The target is a DUF4359 domain-containing protein from Cyanophyceae, or possibly one domain of it. The site has two parts: a largely polar helical surface rich in glutamate, and the strands and loops near the C-terminus, which offer phenylalanine rings and exposed backbone.

Target sequence: MKLQTVLIVGIAIAGIMATTNPSKERYVEYATEQFSETGKNSLCAGDNIPIAVQQSCKFVISQGKVALKPVIGNATKQQNFGLFSLYETDMPNKKITTLAAFGNFFMFK

The binder is a nanobody, with this starting sequence: QLQLVESGGGLVQAGGSMRLSCAASRNIVNMNVGWHRQAPGKQRELVAKIFLFLTDYEDSVKGRFTISRDNTKNTVYLQMNSLKVEDTAVYYCAAYSSRENRYYWGQGTQVTVSS

This is the structural model for those sequences.
């Protein structure tokens, strides 16, 4: 492979990464949805919970996302590296770090 | 919009191996995909997740389970080795779509490990 081809491919990848580096607004949407899904799985699921109760529980958690979004936004800082970002959200019991790249997110434990 | 179909579950002896497949109805190459499980009487828990080349595992399965993907088949796999009775659960595939800002879930597949 010629050096010129490697450089052209590298520039194309960097361009894609730069244009798909998720904004803070996109991260807050992701984090709100992630925490809602965690709540649904931990609070609303169970072997002995009737399906109608499970669905009502999931609905209530989904409605709480409106109030949660600004809280997450105010607790979040972006480290923007141009091609990707790291988001740090300060929760009462821990700091959550998330990689944001290629239009998506990977939240670390 | 996105359908996830798990397969490969069933009955296996302790110490055995099993591979689960999660087939997606469309391209999932840029999605955060994970396997979750729920044992009787327990909360659903994340087992493994994959995004691009990044993977992460629940501590009790680390070294025994391997998540992987085949982007040409829009499929994510969970290779489960050295299975234990406590691995008995319904296993669910889940993917986060950033474009739609929502999770998609499969129907689940039962894995039963007998001693």
């Amino acid at each position: 492979m010629k050096l010129q081809t490697v450089l052209i491919v590298g520039i194309a990848i960097a361009g894609i990464m730069a244009t798909t580096n998720p904004s803070k607004e996109r991260y807050v949407e992701y984090a709100t949805e992630q925490f809602s899904e965690t709540g649904k799985n931990s609070l609303c699921a169970g072997d002995n919970i009737p399906i109608a109760v499970q669905q009502s529980c999931k609905f209530v958690i989904s409605q709480g996302k409106v109030a949660l979004k600004p809280v997450i936004g105010n607790a979040t800082k972006q480290q923007n590296f141009g091609l990707f970002s790291l988001y740090e959200t300060d929760m009462p019991n821990k700091k959550i770090t998330t990689l944001a790249a290629f239009g998506n997110f990977f939240m670390f434990k | 919009q996105l359908q996830l179909v798990e397969s490969g579950g069933g009955l296996v002896q302790a110490g055995g191996s099993m591979r689960l497949s999660c087939a997606a109805s469309r391209n999932i190459v840029n999605m955060n995909v994970g396997w979750h499980r729920q044992a009787p009487g327990k909360q659903r828990e994340l087992v493994a997740k994959i995004f691009l080349f990044l993977t992460d595992y629940e501590d009790s399965v680390k070294g025994r389970f391997t998540i992987s993907r085949d982007n040409t088949k829009n499929t994510v796999y969970l290779q489960m080795n050295s299975l234990k009775v406590e691995d008995t659960a319904v296993y669910y595939c889940a993917a986060y779509s950033s474009r739609e800002n929502r999770y998609y879930w499969g129907q689940g597949t039962q894995v039963t490990v007998s001693s």

All structures here are computed, and the effect of each substitution is inferred from a predicted interface rather than measured. Numbering runs sequentially along each chain, not by an antibody scheme. Substitutions are always in the binder, and each variant is built on and compared with the baseline, the best design up to that point.

The first variant combines N32I, Y57H and Y103L. Asn32 in CDR1 hydrogen-bonds to the backbone of target Phe105, and the backbone of Tyr57 in CDR2 bonds to target Lys109. Tyr103 in CDR3 lies against target Glu33, Gln34 and Glu37, with a hydrogen bond to the glutamine. Predicted binding is reduced, and no reliable pose emerges. Isoleucine and leucine both remove polar groups, but the three effects cannot be separated.

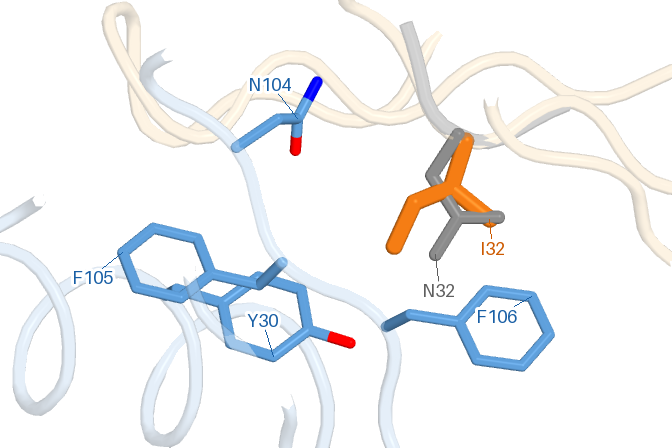
N32I is overlaid on the baseline pose near target Asn104, Phe105 and Phe106, with the old side chain gray, the new one orange and target residues blue. Throughout, dashed lines are the polar contacts of just the one model drawn; the discussion ignores those that don't recur across predictions.

F51P replaces a CDR2 ring that rests on target Asn104 and Phe106. The modelled interaction gets weaker, and the binder's placement becomes uncertain. Proline probably gives up the aromatic packing and may also distort the loop.

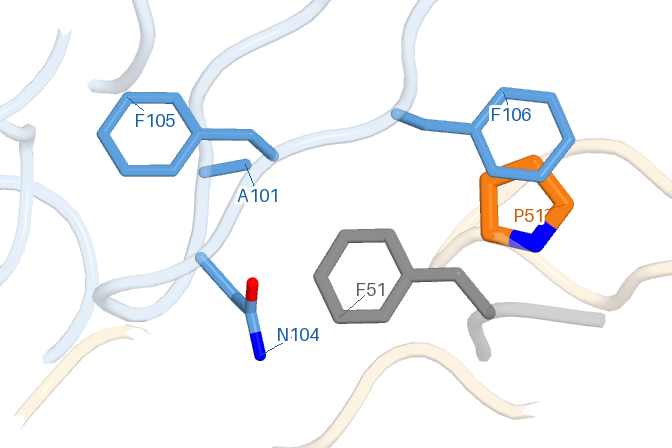
F51P is overlaid on the baseline pose beside target Asn104, Phe105 and Phe106.

L52F, L54A and Y103W alter the CDR2 leucines touching target Phe102 and Phe106, respectively, and the tyrosine facing the target helix. This variant comes out behind in the prediction, without a dependable pose. Alanine could leave target Phe106 less covered, although either enlarged side chain might also contribute.

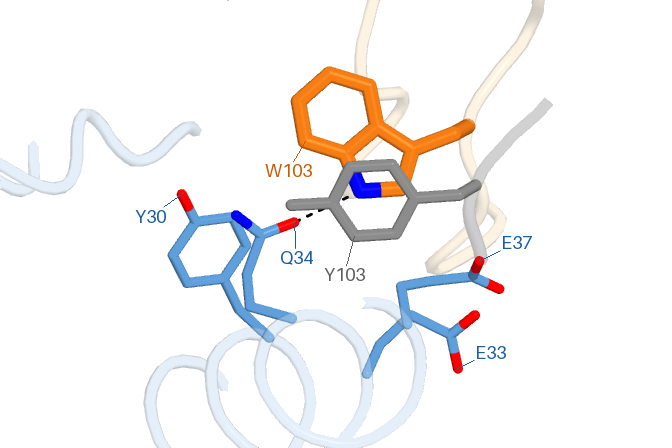
Y103W is shown with target Tyr30, Glu33, Gln34 and Glu37.

N32Q lengthens the amide that bonds to the backbone of target Phe105, while N101R replaces a CDR3 asparagine lying against target Glu29. The pair is predicted to diminish binding. Arginine beside glutamate looks attractive, but there is no trustworthy pose to support a salt bridge, and glutamine's extra methylene may misplace the amide.

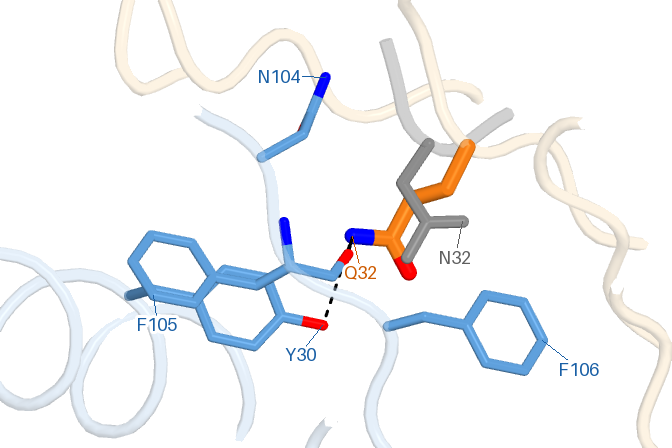
N32Q is shown with target Tyr30, Asn104, Phe105 and Phe106.

N32Y changes only the asparagine bonded to target Phe105. It is expected to reduce affinity, and the complex is poorly defined. With the position isolated, the likely reading is that a bulky ring cannot stand in for a short amide so close to the target backbone.

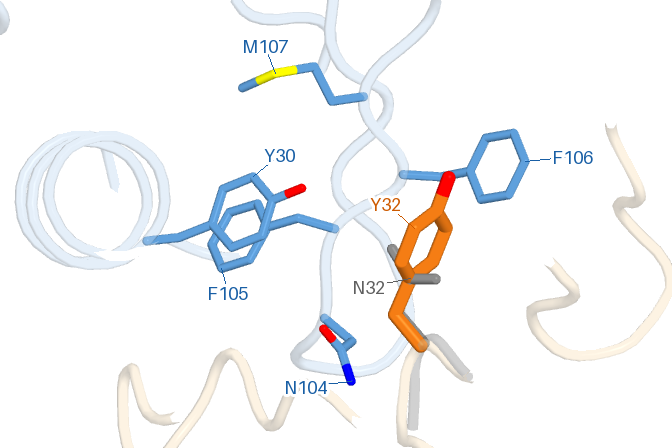
N32Y is superimposed on the baseline pose near target Asn104 through Met107.

V29F, N30Y and Y103W come together. In CDR1, Val29 has no consistent target contact and Asn30 bonds through its backbone to target Asn104; binder Tyr103 sits on the helix. Predicted binding is improved, and all three substitutions enter the baseline. Binder Tyr30 keeps the backbone bond and adds packing against target Phe102, while Phe29 still finds no regular partner. Of the tyrosine's contacts, Trp103 retains only target Glu37, and binder Ser98 stops packing against target Asn104. The added aromatic contact may help, but no single substitution can take the credit.

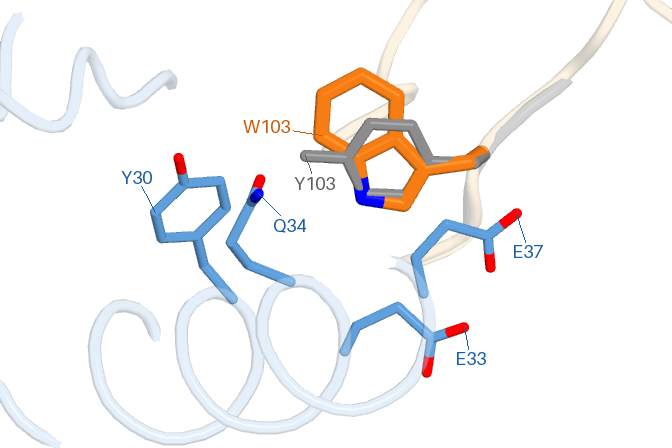
Y103W appears beside target Tyr30, Glu33, Gln34 and Glu37.

F51Y adds a hydroxyl to the ring now touching target Asn104, Phe105 and Phe106, and Y57W enlarges the residue whose backbone bonds to target Lys109. The modelled interaction gets much weaker, leaving no credible pose. Burying a hydroxyl among nonpolar groups could be costly, though the tryptophan may share the blame.

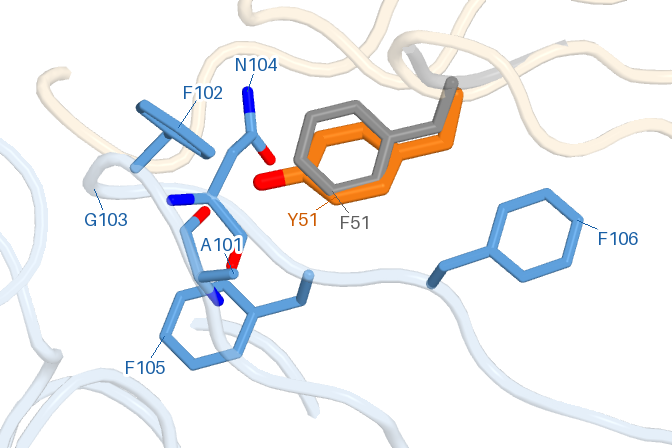
F51Y is overlaid on the baseline pose beside target Ala101 through Phe106.

L52F and W103Y change the leucine on target Phe102 and the tryptophan on target Glu37. Predicted binding is sharply reduced, and the new contacts cannot be read. Both variants containing L52F have fallen behind, which suggests that a ring fits poorly there, but neither tests it alone.

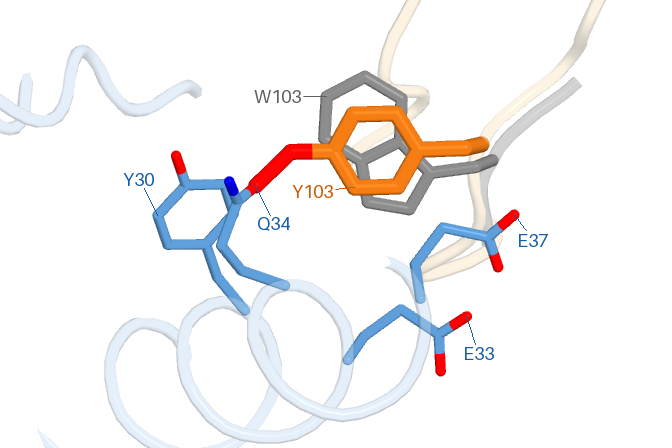
W103Y is shown with target Tyr30, Glu33, Gln34 and Glu37.

N101Y replaces the CDR3 asparagine that touches target Glu29. It is predicted to boost binding and is carried forward. Tyr101 contacts both Arg26 and Glu29 of the target, probably because a broad ring can lie along their aliphatic stems while its hydroxyl tolerates the polar surroundings.

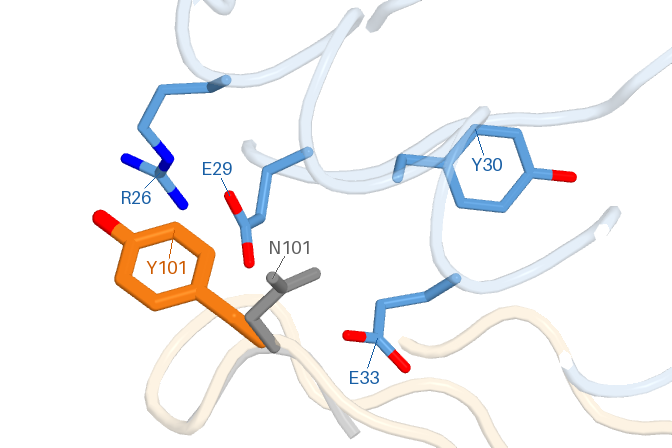
N101Y is shown with target Arg26, Glu29, Tyr30 and Glu33.

Y30F, M31Y and S98E involve two loops. Binder Tyr30 contacts target Phe102 and Asn104, Met31 only grazes that asparagine, and Ser98 in CDR3 hydrogen-bonds to target Arg26 and the backbone of target Gly103. The variant comes out far behind in the prediction, with no settled pose. Glutamate may be too long for the serine's niche, or a ring at position 31 may disturb CDR1.

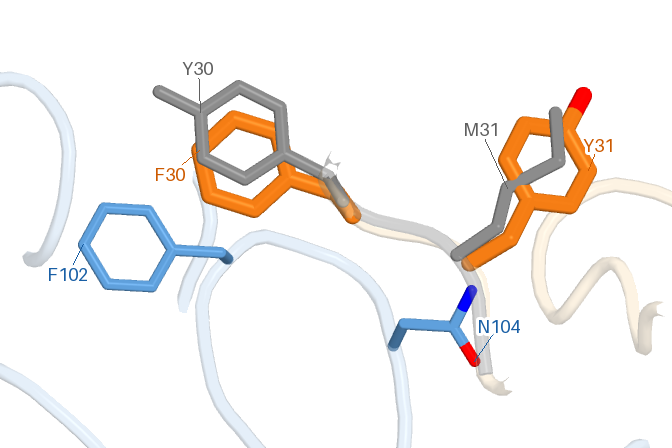
Y30F and M31Y are superimposed on the baseline pose near target Phe102 and Asn104.

Y30N and M31L remove the ring lying on target Phe102 and exchange the methionine that brushes target Asn104. The modelled interaction gets stronger, and both join the baseline. Binder Asn30 hydrogen-bonds to the backbone of target Phe102 and keeps its own backbone bond to Asn104, while Leu31 remains marginal. Binder Phe29 now packs against target Phe102, although Tyr101 loses touch with target Glu29. CDR1 seems to divide the work more effectively, with a ring at 29 and a polar group at 30, but the leucine's share is unknown.

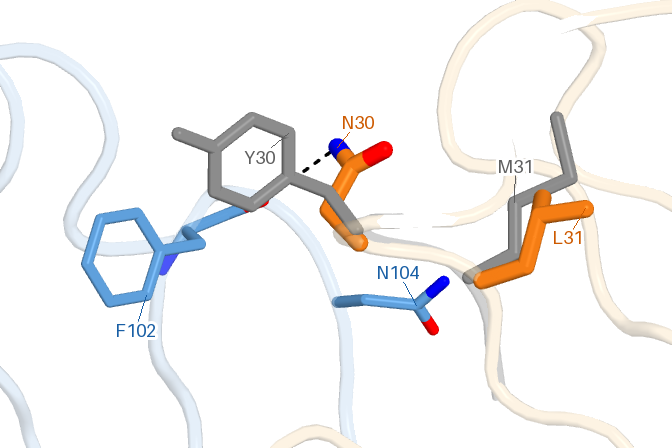
Y30N and M31L are shown with target Phe102 and Asn104.

N32V and L54Y replace the amide bonded to target Phe105 and the leucine now resting on target Phe106 and Phe108. Together they are expected to reduce affinity greatly, and no clear pose remains. Valine cannot make the side-chain hydrogen bond, and tyrosine may crowd the two target rings.

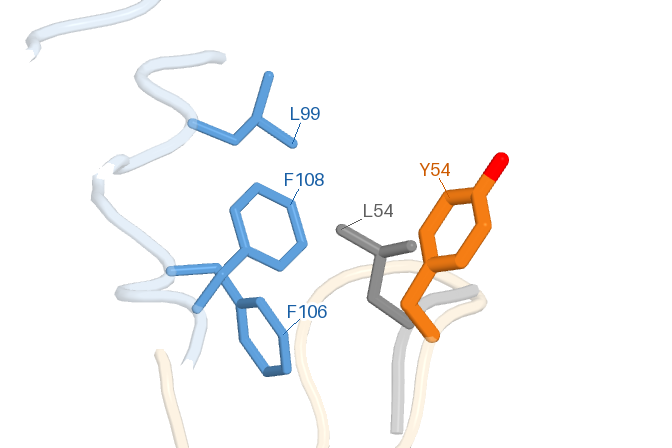
L54Y is overlaid on the baseline pose near target Leu99, Phe106 and Phe108.

D56N, Y96N and Y101D span both parts of the site. Asp56 in CDR2 forms a salt bridge with target Lys109. In CDR3, Tyr96 lies against target Tyr30 and Glu33 and bonds through its backbone to target Asn104, while Tyr101 leans on target Arg26. Predicted binding drops steeply, with the geometry unresolved. Losing a charge pair and two rings could explain this, as could adding a carboxylate near an acidic helix.

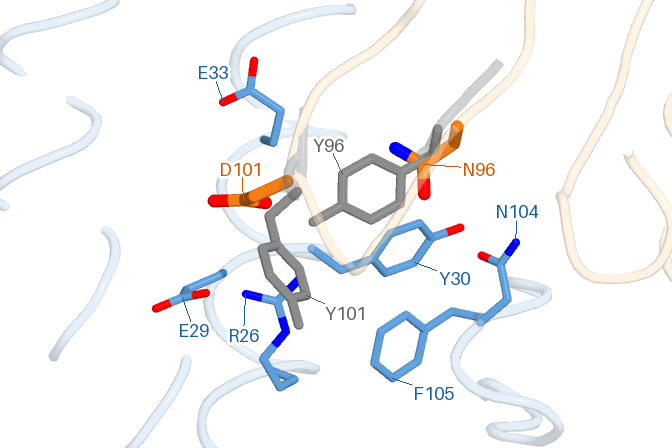
Y96N and Y101D are shown with target Arg26, Glu29, Tyr30, Glu33 and Asn104.

W103L shrinks the tryptophan, which in this baseline covers target Glu33, Gln34 and Glu37. Predicted binding is essentially unchanged, and the baseline keeps tryptophan. Leu103 touches only target Glu33. In the framework, Gln43 loses its hydrogen bond to target Ser42, and Trp105 loses its contacts with target Glu37 and Asn41. These losses carry no evident cost, so this edge of the interface may contribute little.

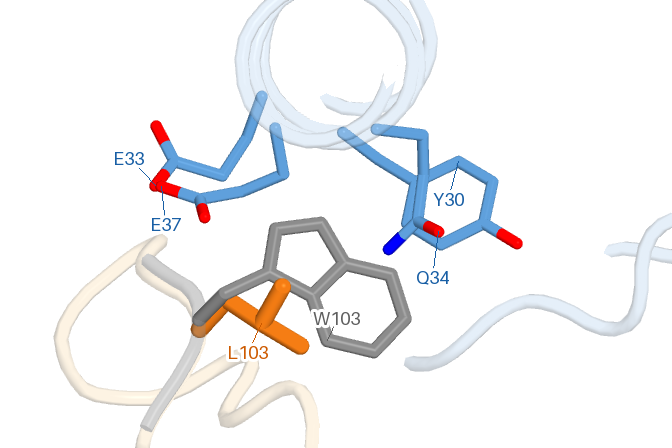
W103L is shown with target Tyr30, Glu33, Gln34 and Glu37.

F51V puts a small branched side chain in place of the ring on target Asn104, Phe105 and Phe106. This alone is predicted to diminish binding severely, and the binder cannot be placed with confidence. Valine is hydrophobic but probably too short to fill the same space.

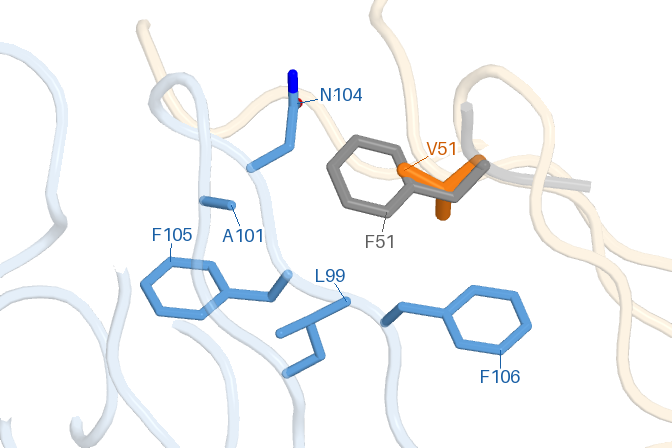
F51V is shown with target Leu99, Ala101, Asn104, Phe105 and Phe106.

L54I moves the branch point of the side chain on target Phe106 and Phe108, and Y96A removes the ring lying against target Tyr30 and Glu33. The variant falls well behind in the prediction and yields no reliable contacts. Losing the ring is the larger chemical change, though isoleucine cannot be cleared.

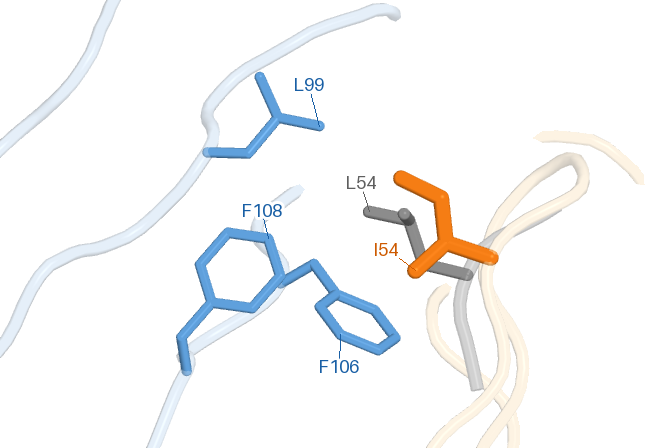
L54I is shown with target Leu99, Phe106 and Phe108.

N32L exchanges the amide bonded to target Phe105 for a nonpolar group of similar size and shape. The modelled interaction gets far weaker, with no convincing pose. Because bulk changes little, the result points to the hydrogen bond itself, in keeping with the other replacements here, which all remove or reposition the amide.

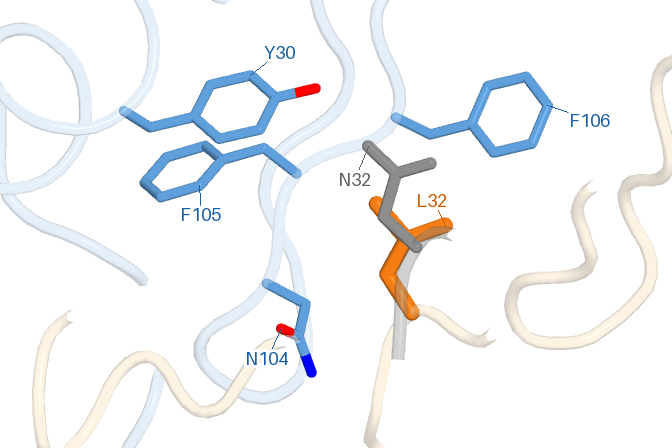
N32L is shown with target Tyr30, Asn104, Phe105 and Phe106.

Y96K and S98W replace the ring on target Tyr30 and Glu33 and a serine that now only skims target Gly103 and Asn104. Expected affinity is much reduced, and the arrangement is again uncertain. Lysine may be a poor substitute for a flat ring even beside glutamate, and tryptophan may not fit against the target's turn.

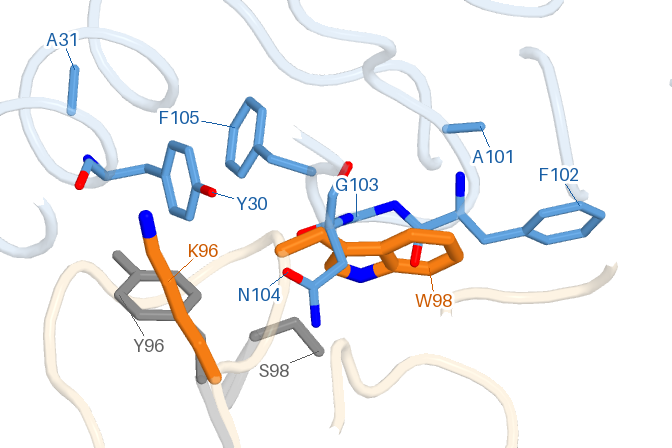
S98W and Y96K are overlaid on the baseline pose near target Tyr30, Gly103, Asn104 and Phe105.

The best design overall is the baseline established by Y30N and M31L. It differs from the start by V29F, M31L, N101Y and Y103W, with binder position 30 back at asparagine. It comes out far ahead of the start in the prediction, and its interface is modelled with moderate confidence.

Final sequence: QLQLVESGGGLVQAGGSMRLSCAASRNIFNLNVGWHRQAPGKQRELVAKIFLFLTDYEDSVKGRFTISRDNTKNTVYLQMNSLKVEDTAVYYCAAYSSREYRWYWGQGTQVTVSS

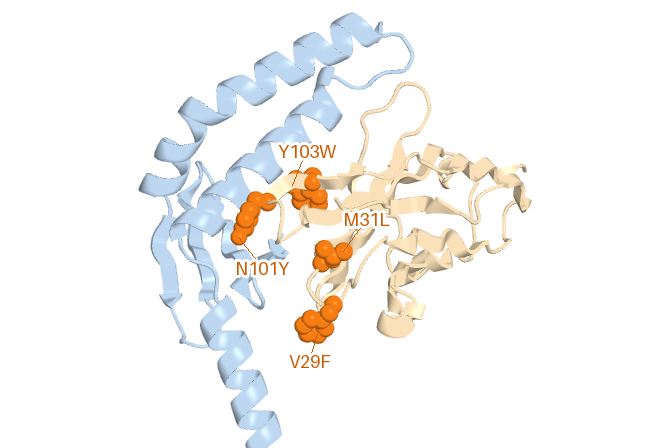
The final complex is shown with the target pale blue, the binder pale orange and the side chains that differ from the start as orange spheres.

The predictions favor a binder that covers the target's phenylalanines while hydrogen-bonding to the backbone beside them. The clearest preferences, each supported by single substitutions, are binder Asn32, a short amide for the backbone of target Phe105, and binder Phe51, a ring across target Asn104 to Phe106. Around them, binder Phe29 and Leu52 pack against target Phe102, Asn30 bonds to its backbone, and Leu54 covers target Phe106 and Phe108. Binder Lys49 bonds to the backbone of target Met107, and Asp56 and Asp59 pair with target Lys109, although their individual contributions are untested.

On the helical side, the predictions favor tyrosine at binder position 101, against target Arg26, and probably at 96, against target Tyr30 and Glu33. Binder position 103 is more forgiving, accepting tryptophan or leucine about equally. The changes to avoid are replacing Asn32 and taking the ring from Phe51. With less certainty, since the evidence comes from combined substitutions, the predictions also favor keeping Ser98 small and leaving leucine at binder positions 52 and 54.